# Substitutions in a minibinder designed against CcmA

The target was the cell shape determination protein CcmA from an unclassified Bacteroidota organism, possibly a single domain of it. Every structure and outcome described here was computed, and no binding was measured.

Target sequence: MAKMIEQEELGGINIIAPGTTLNGDIVTSGDCRIDGTVKGNISSNAKIIIGKNGSLEGDVKCKSIDIEGFVKANINATDLLCLKSTANLIGNIHVGKISIEPGANFAGSCTMQSTNTKSV

Starting minibinder, 67 residues: SYYVFITFGNVTLKIPAENNPTFDLRASEKKDDDGEPYSLLTIKLKGKVIAAAEYKNGKSKEVKLSQ

This is the structural model for those sequences.
């Protein structure tokens, strides 16, 4: 088996520009930056960024996600969910770790997954 | 016995848990009695607030809850 750099290490970036509305799903191995509106599901093996003016409504699967804009979603992030200070999140999340900047708005359930530290 | 760690600004809340716990989280902006803004994170389990943190004037503080 030839060792090539794995797609997610070299992963391209997918950008939804401001003023774009996508009604549908995104399935990718690479990063996504959403500065427009997505109504549908996003599945990525990498990082998703919802920009300050971005809007997402639908289910999300990813490794990590940074939210600056509006998200109404059920989110499954295997590693980290970060709510930036301008974020508005509505929905239920399953996540390894959650980091919340003051200023963020969130109301929902958060189920923590196996990446957290085990302790007695 | 497990702990989960939730970060709010520069404070990390350490919350005792069993298995993959599900919390109700609310992060929002509030005003104190003098009308000054602050940020509040509350973490509920089964309808009870079990942890909370505040952020005001560049400082995060864990809110101690009496039992």
């Amino acid at each position: 088996m030839a060792k090539m750099i794995e797609q997610e290490e070299l992963g391209g970036i997918n950008i939804i520009a401001p003023g774009t509305t996508l009604n549908g799903d995104i399935v990718t191995s690479g990063d996504c930056r959403i500065d427009g509106t997505v109504k549908g599901n996003i599945s990525s093996n990498a990082k998703i960024i919802i920009g300050k003016n971005g809007s997402l409504e639908g289910d999300v699967k990813c490794k990590s996600i940074d939210i600056e804009g509006f998200v109404k979603a059920n989110i499954n992030a295997t590693d980290l969910l970060c709510l930036k200070s301008t974020a508005n999140l509505i929905g239920n999340i399953h996540v390894g770790k959650i980091s919340i900047e003051p200023g963020a708005n969130f109301a929902g359930s958060c189920t923590m997954q196996s990446t957290n530290t085990k302790s007695v | 016995s497990y702990y989960v760690f939730i970060t709010f600004g520069n404070v990390t809340l350490k919350i005792p848990a069993e298995n993959n716990p599900t919390f109700d989280l609310r992060a929002s902006e509030k005003k104190d009695d003098d009308g000054e803004p602050y940020s509040l994170l509350t973490i509920k389990l089964k309808g009870k607030v079990i942890a909370a943190a505040e952020y005001k004037n560049g400082k995060s503080k864990e809110v101690k809850l009496s039992q």

The starting design paired two of its strands with the target's backbone. In strand 1, Thr7 and the following Gly9 hydrogen-bonded along target Ile98 and Ile100. Pro21 and the strand 3 residues Phe23, Leu25 and Ala27 did likewise along target Met112, Cys110, Gly108 and Phe106. Between these stretches, the target's turn at Pro102 rested against binder Phe8, Ser39 and Tyr55. Each mutant was made from, and compared with, the best design so far, called the incumbent. Residues below belong to the binder unless marked as the target's.

1. The first mutant changed Ser1 to Asn, Phe8 to Gly and Gly9 to Asn. Ser1 had grazed the target's tail, Phe8 had covered target Ile100 and Pro102, and Gly9 had bonded to that isoleucine's backbone. The mutant ranked far worse, with no reliable docking. Losing the aromatic cover was a plausible cause, though not an isolated one.

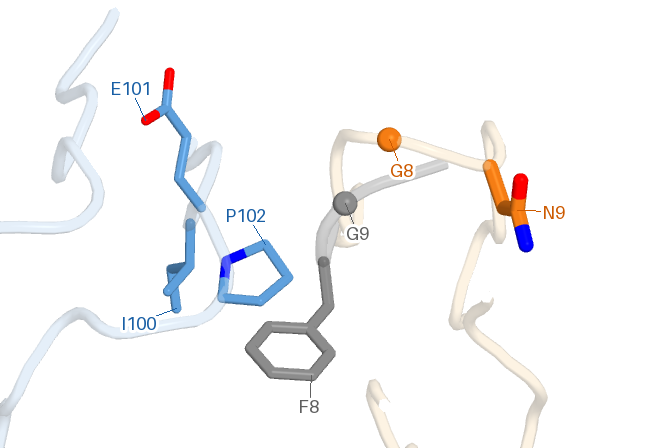
Phe8 to Gly and Gly9 to Asn, overlaid on the earlier pose near target Ile100 and Pro102, with old side chains gray, new ones orange and target residues blue. Dashes in these pictures mark polar contacts in a single prediction; some don't hold up in repeat predictions, and the text doesn't count them.

2. Phe5 to Trp was paired with Leu25 to Lys. Phe5 had only brushed the target, whereas Leu25 lay against target Phe106 and Cys110. The modelled interaction became much weaker, and the placement uncertain. A charge probably suited that nonpolar patch poorly.

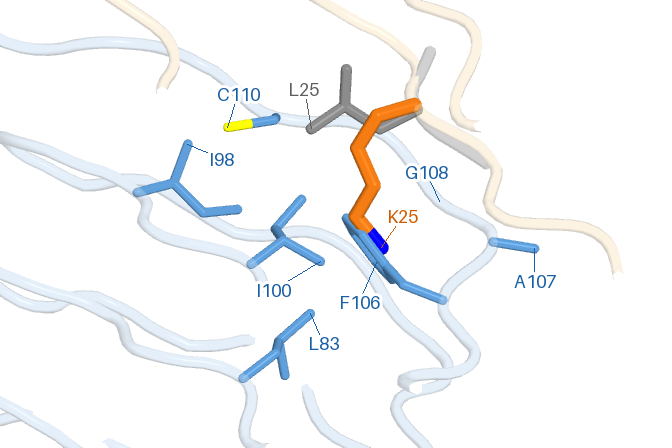
Leu25 to Lys, overlaid on the earlier pose near target Phe106 and Cys110.

3. Next came Phe5 to Arg and Phe8 to Val, at the fringe of the interface and over target Pro102 respectively. The pair was predicted to be severely damaging. No dependable complex emerged; valine may have been too short, or arginine may have disturbed the fold.

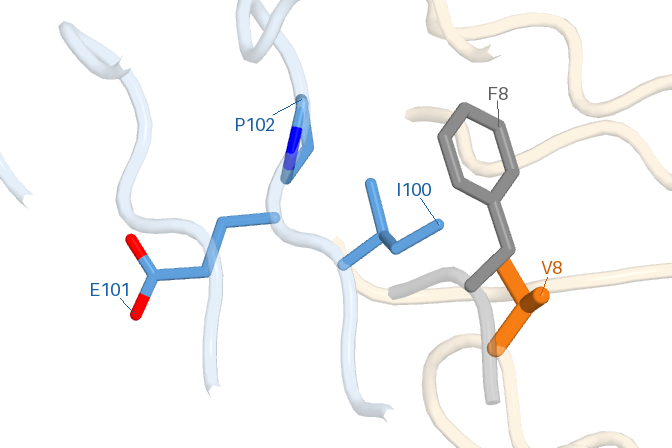
Phe8 to Val beside target Ile100 and Pro102.

4. Tyr2 to Lys altered a residue without steady target contact, and Leu25 to Val revisited the site on target Phe106 and Cys110. This mutant ranked better and became the incumbent. Val25 kept target Phe106 and the backbone bond to target Gly108 but no longer reached the cysteine, while Leu41 left target Ile100. With packing reduced, any benefit may have come from valine's preference for strands, or from Lys2.

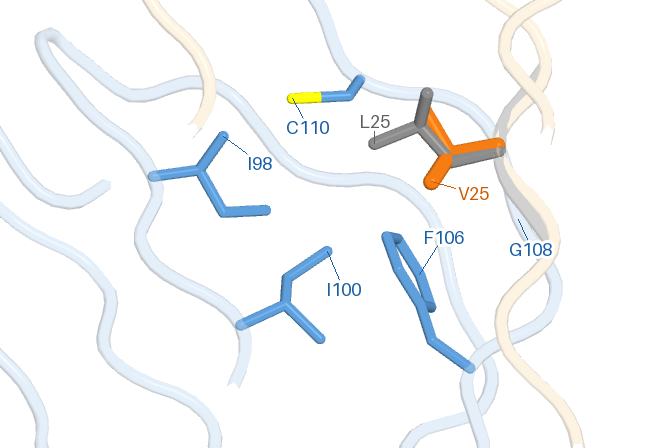
Leu25 to Val near target Phe106, Gly108 and Cys110.

5. Pro21 to Ala and Ser60 to Asp affected a backbone partner of target Met112 and a residue skimming target Pro102. The result was a poorer predicted binder. Ala21 retained the bond, but Phe23 lost its packing on the methionine and Asp60 made no lasting contact. Proline's rigidity may have helped position strand 3.

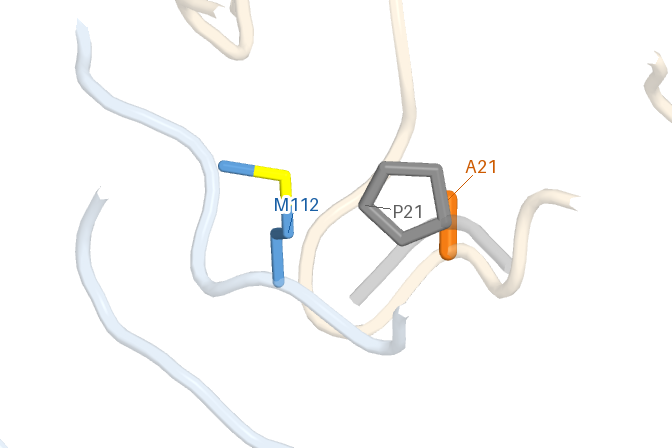
Pro21 to Ala beside target Met112.

6. Pro21 to Lys accompanied Phe23 to Arg. Both old residues had engaged target Met112, and Phe23 had also bonded to target Cys110. The modelled interaction weakened. Arg23 preserved the phenylalanine's contacts, but Lys21 lost the backbone bond, again suggesting that this loop benefited from proline.

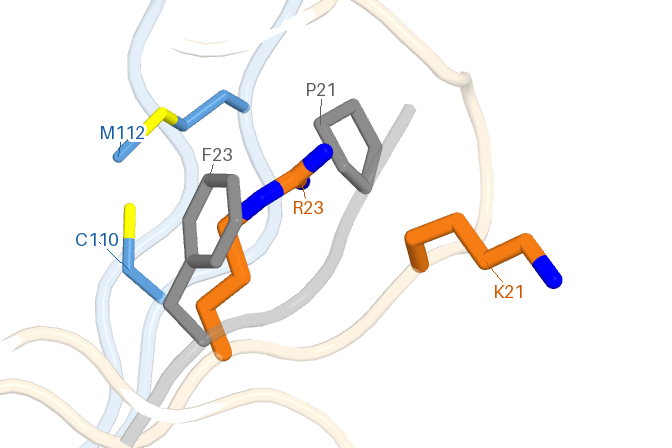
Phe23 to Arg and Pro21 to Lys near target Cys110 and Met112.

7. Val4 to Ile and Val25 to Trp enlarged side chains resting on target Met112 and Phe106, respectively. The mutant ranked far worse and could not be placed with confidence. The bulky indole seemed likelier to crowd the interface than one added carbon at position 4.

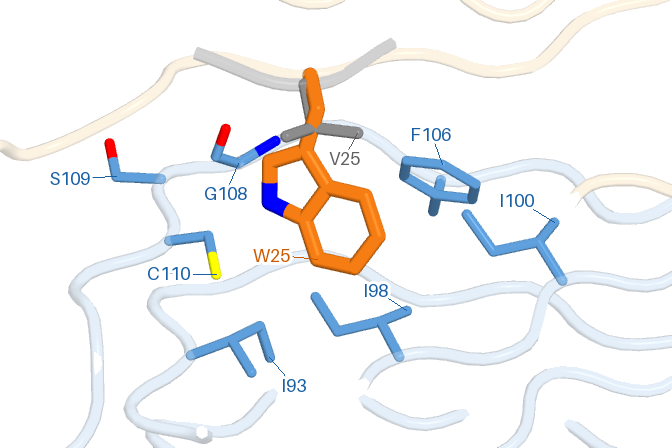
Val25 to Trp among target Ile98, Ile100, Phe106 and Cys110.

8. Ser28 to Ala was combined with Ser39 to Met. Ser28 had lightly touched target Ala104 and Asn105; Ser39 had met target Pro102 and hydrogen-bonded to the backbone of target Gly103. The combination was predicted to be highly deleterious. No convincing pose remained, perhaps because methionine was too long to fit against the turn.

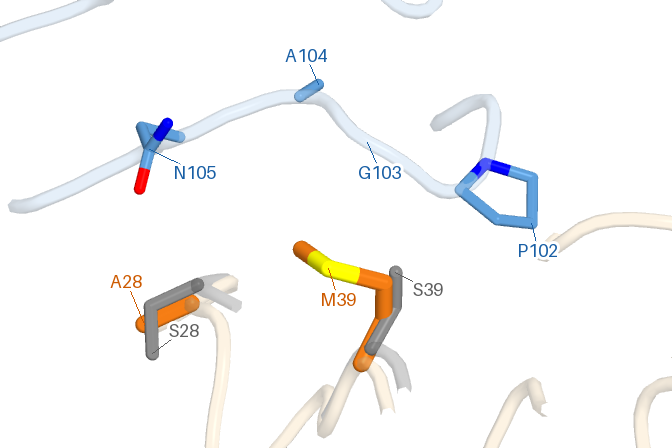
Ser39 to Met and Ser28 to Ala along target Pro102 to Asn105.

9. Asn20 to Gly and Pro21 to Asp remade the loop touching target Gln113 and Met112. This mutant ranked worse. Both new residues bonded to the methionine's backbone, Lys2 reached its side chain, and Phe5 engaged target Gly96 and Lys97. However, Phe23 lost its packing on target Met112, so a looser loop may have cost more than the new contacts repaid.

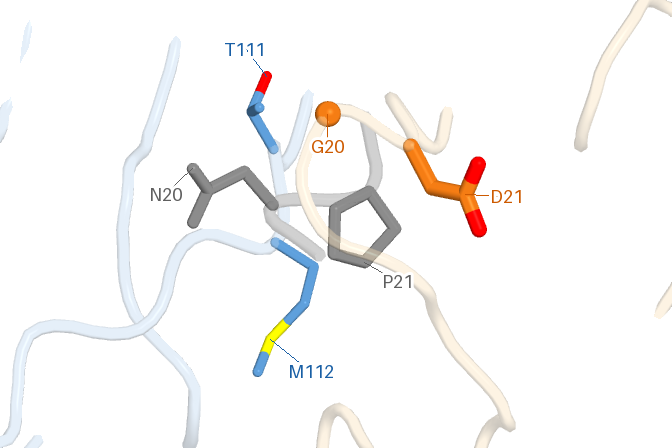
Asn20 to Gly and Pro21 to Asp near target Thr111 and Met112, with the old binder overlaid on the new pose.

10. Val25 to Ile, Ser39 to Pro and Lys64 to Tyr involved the contact with target Phe106, the contact with the target's turn, and a loop residue clear of the target. The modelled interaction grew stronger, making this the incumbent. Ile25 regained target Cys110, Pro39 traded a hydrogen bond for packing on target Pro102 and Gly103, and Thr22 settled against target Thr111. Tyr64 made no steady contact. Closer nonpolar fit was a reasonable explanation, though the credit could not be divided.

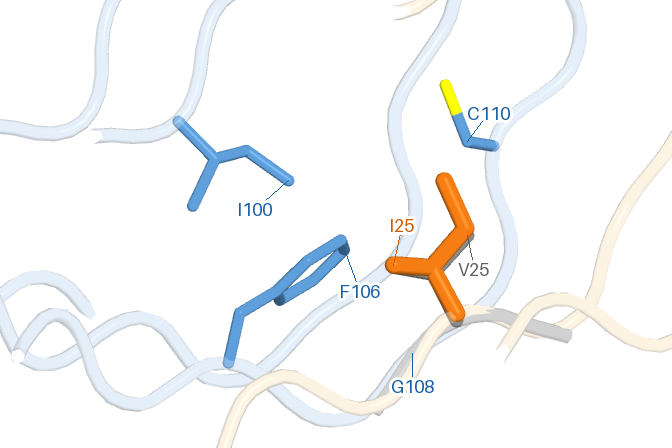
Val25 to Ile near target Phe106 and Cys110.

11. Phe8 to Ser, Phe23 to Met and Tyr55 to Val replaced rings that had lain on target Ile100, Met112 and Pro102. A far poorer predicted binder resulted, without a trustworthy pose. Stripping both Phe8 and Tyr55 from the target's turn probably removed important support.

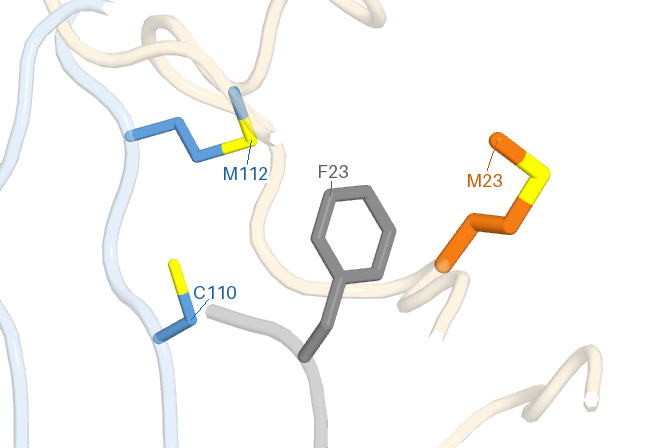
Phe23 to Met, overlaid on the earlier pose near target Cys110 and Met112.

12. Phe8 to Tyr added a hydroxyl to the ring over target Ile100 and Pro102, and Ala27 to Val enlarged the backbone partner of target Phe106. The mutant ranked far worse. Both positions kept their contacts, yet Pro39 lost target Pro102. One of the larger side chains may have shifted the turn, although the contacts hardly explained so large a decline.

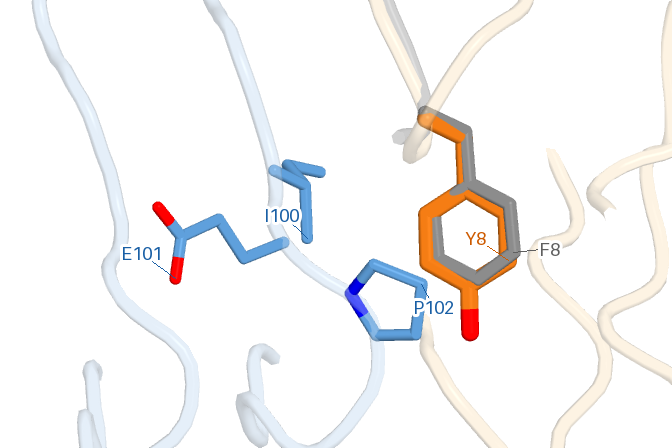
Phe8 to Tyr beside target Ile100 and Pro102.

13. Glu18 to Lys, Leu45 to Gln and Lys46 to Asp all fell at positions without steady target contact. Together they were predicted to be neutral, and the incumbent stayed. The new residues also remained clear of the target, though Thr22 stopped packing against target Thr111.

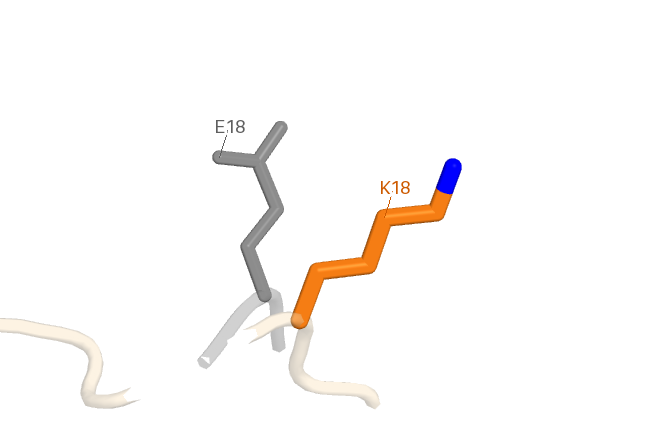
Glu18 to Lys, with no target residue close enough to draw.

14. Phe8 to Tyr, over target Ile100 and Pro102, was tried again, now with Val63 to Leu away from the interface. The ranking was essentially unchanged, and neither was kept. Tyr8 preserved the ring's contacts. Its apparent tolerance pointed to Val27 as the likelier problem in mutant 12.

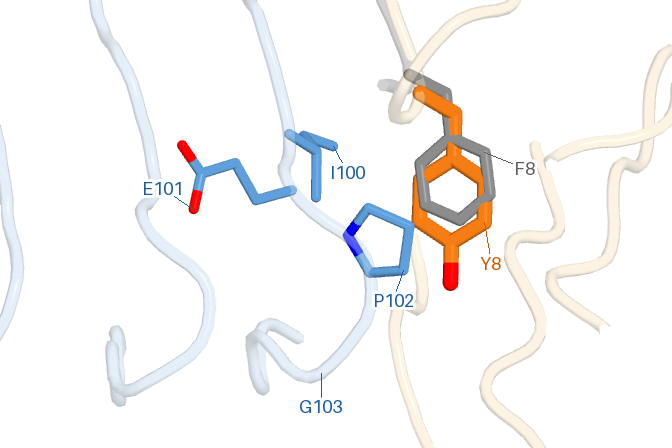
Phe8 to Tyr along target Ile100 to Gly103.

15. Thr7 to Ile, Asn19 to Gln and Ala27 to Thr changed a strand residue lying on target Ser99, a noncontacting loop residue, and the partner of target Phe106. The set was predicted to be tolerated, without displacing the incumbent. Ile7 kept threonine's contacts, and Thr27 added hydrogen bonds to the backbone of target Ala104 and Phe106. Ile25 reached target Ile98 and Leu41 reached target Ile100, while Thr22's packing lapsed. Threonine resembles valine in shape, so its hydroxyl may have made the extra bulk acceptable.

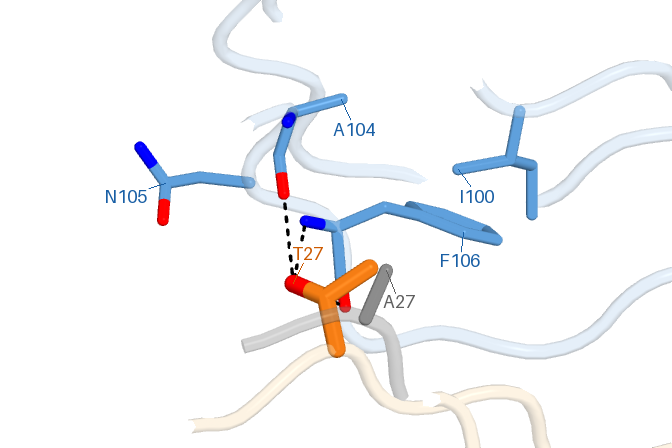
Ala27 to Thr near target Ala104 and Phe106.

16. Glu18 to Lys returned alongside Ile50 to Val in strand 5; neither site had steadily touched the target. The pair was predicted to be advantageous and was carried forward. Both remained outside the interface, but Leu41 recovered target Ile100. Since Lys18 had appeared in a neutral mutant, Val50 may have helped indirectly by adjusting the binder's own packing.

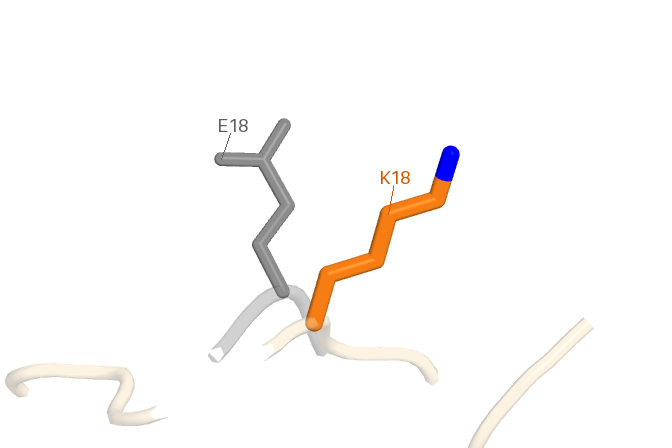
Glu18 to Lys, with no target residue within drawing range.

17. Ile25 to Leu restored the original residue on target Phe106 and Cys110, while Glu54 to Leu changed a noncontacting strand position. The mutant ranked worse. Leu25 made the same contacts as isoleucine, which left the decline unexplained. A preference for β-branching would fit mutants 4 and 10, but Leu54 could also have been responsible.

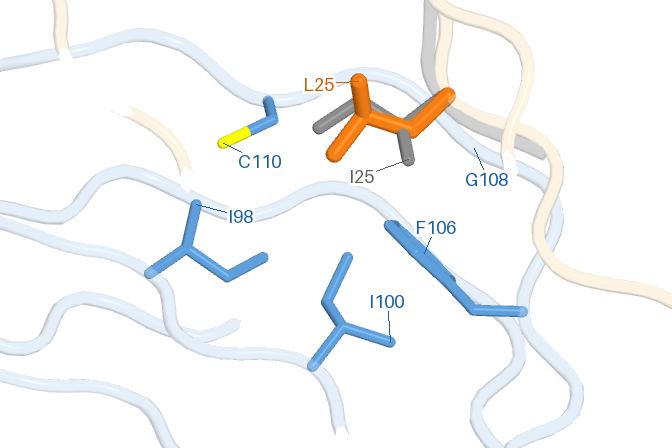
Ile25 to Leu near target Phe106, Gly108 and Cys110.

18. Lys2 to Gln and Asn19 to Asp, both clear of the target, accompanied Thr22 to Ser. Thr22 had both hydrogen-bonded to and packed against target Thr111. The modelled interaction got weaker. Ser22 kept only glancing contact, and Gln2 merely brushed the target's tail. Threonine's methyl group had probably helped hold its hydroxyl in place.

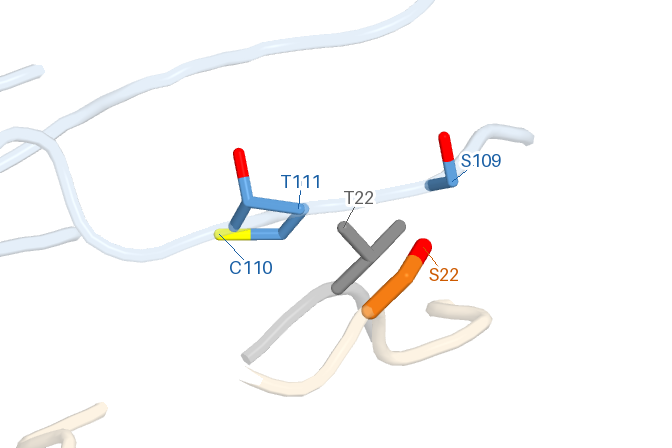
Thr22 to Ser beside target Ser109, Cys110 and Thr111.

The best design was mutant 16, which ranked far better than the start and had a confidently predicted interface. It carried Tyr2 to Lys, Glu18 to Lys, Leu25 to Ile, Ser39 to Pro, Ile50 to Val and Lys64 to Tyr.

Final sequence: SKYVFITFGNVTLKIPAKNNPTFDIRASEKKDDDGEPYPLLTIKLKGKVVAAAEYKNGKSKEVYLSQ

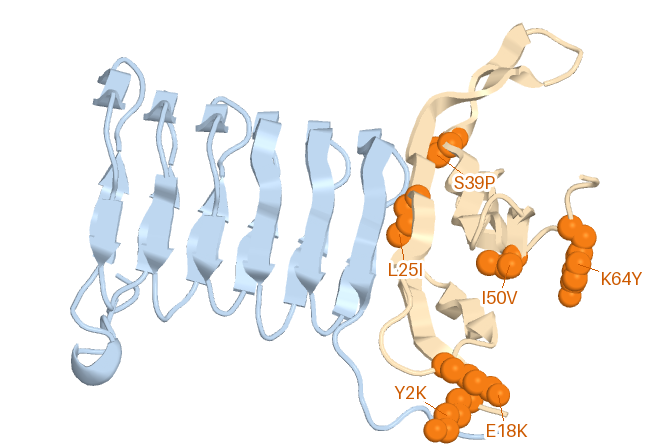
The whole final complex, with the target pale blue, the binder pale orange and side chains differing from the start as orange spheres.

Because substitutions came in groups, the lessons for individual positions are inferences. The predictions favored backbone pairing along both target Ile98 to Ile100 and target Phe106 to Met112, supported by close nonpolar packing. Over target Phe106 and Cys110, they favored a medium, β-branched hydrophobic residue at binder position 25, particularly isoleucine. Around target Ile100 and Pro102, they favored an aromatic ring at position 8 and compact proline at 39, with Leu41 and Tyr55 alongside. At target Thr111 and Met112, they favored retaining Pro21, Thr22 and Phe23, while position 27 accepted alanine or threonine. The changes to avoid, on these predictions, were charge or great bulk at 25, small residues at 8, a long side chain at 39, valine at 27 and loss of the proline at 21.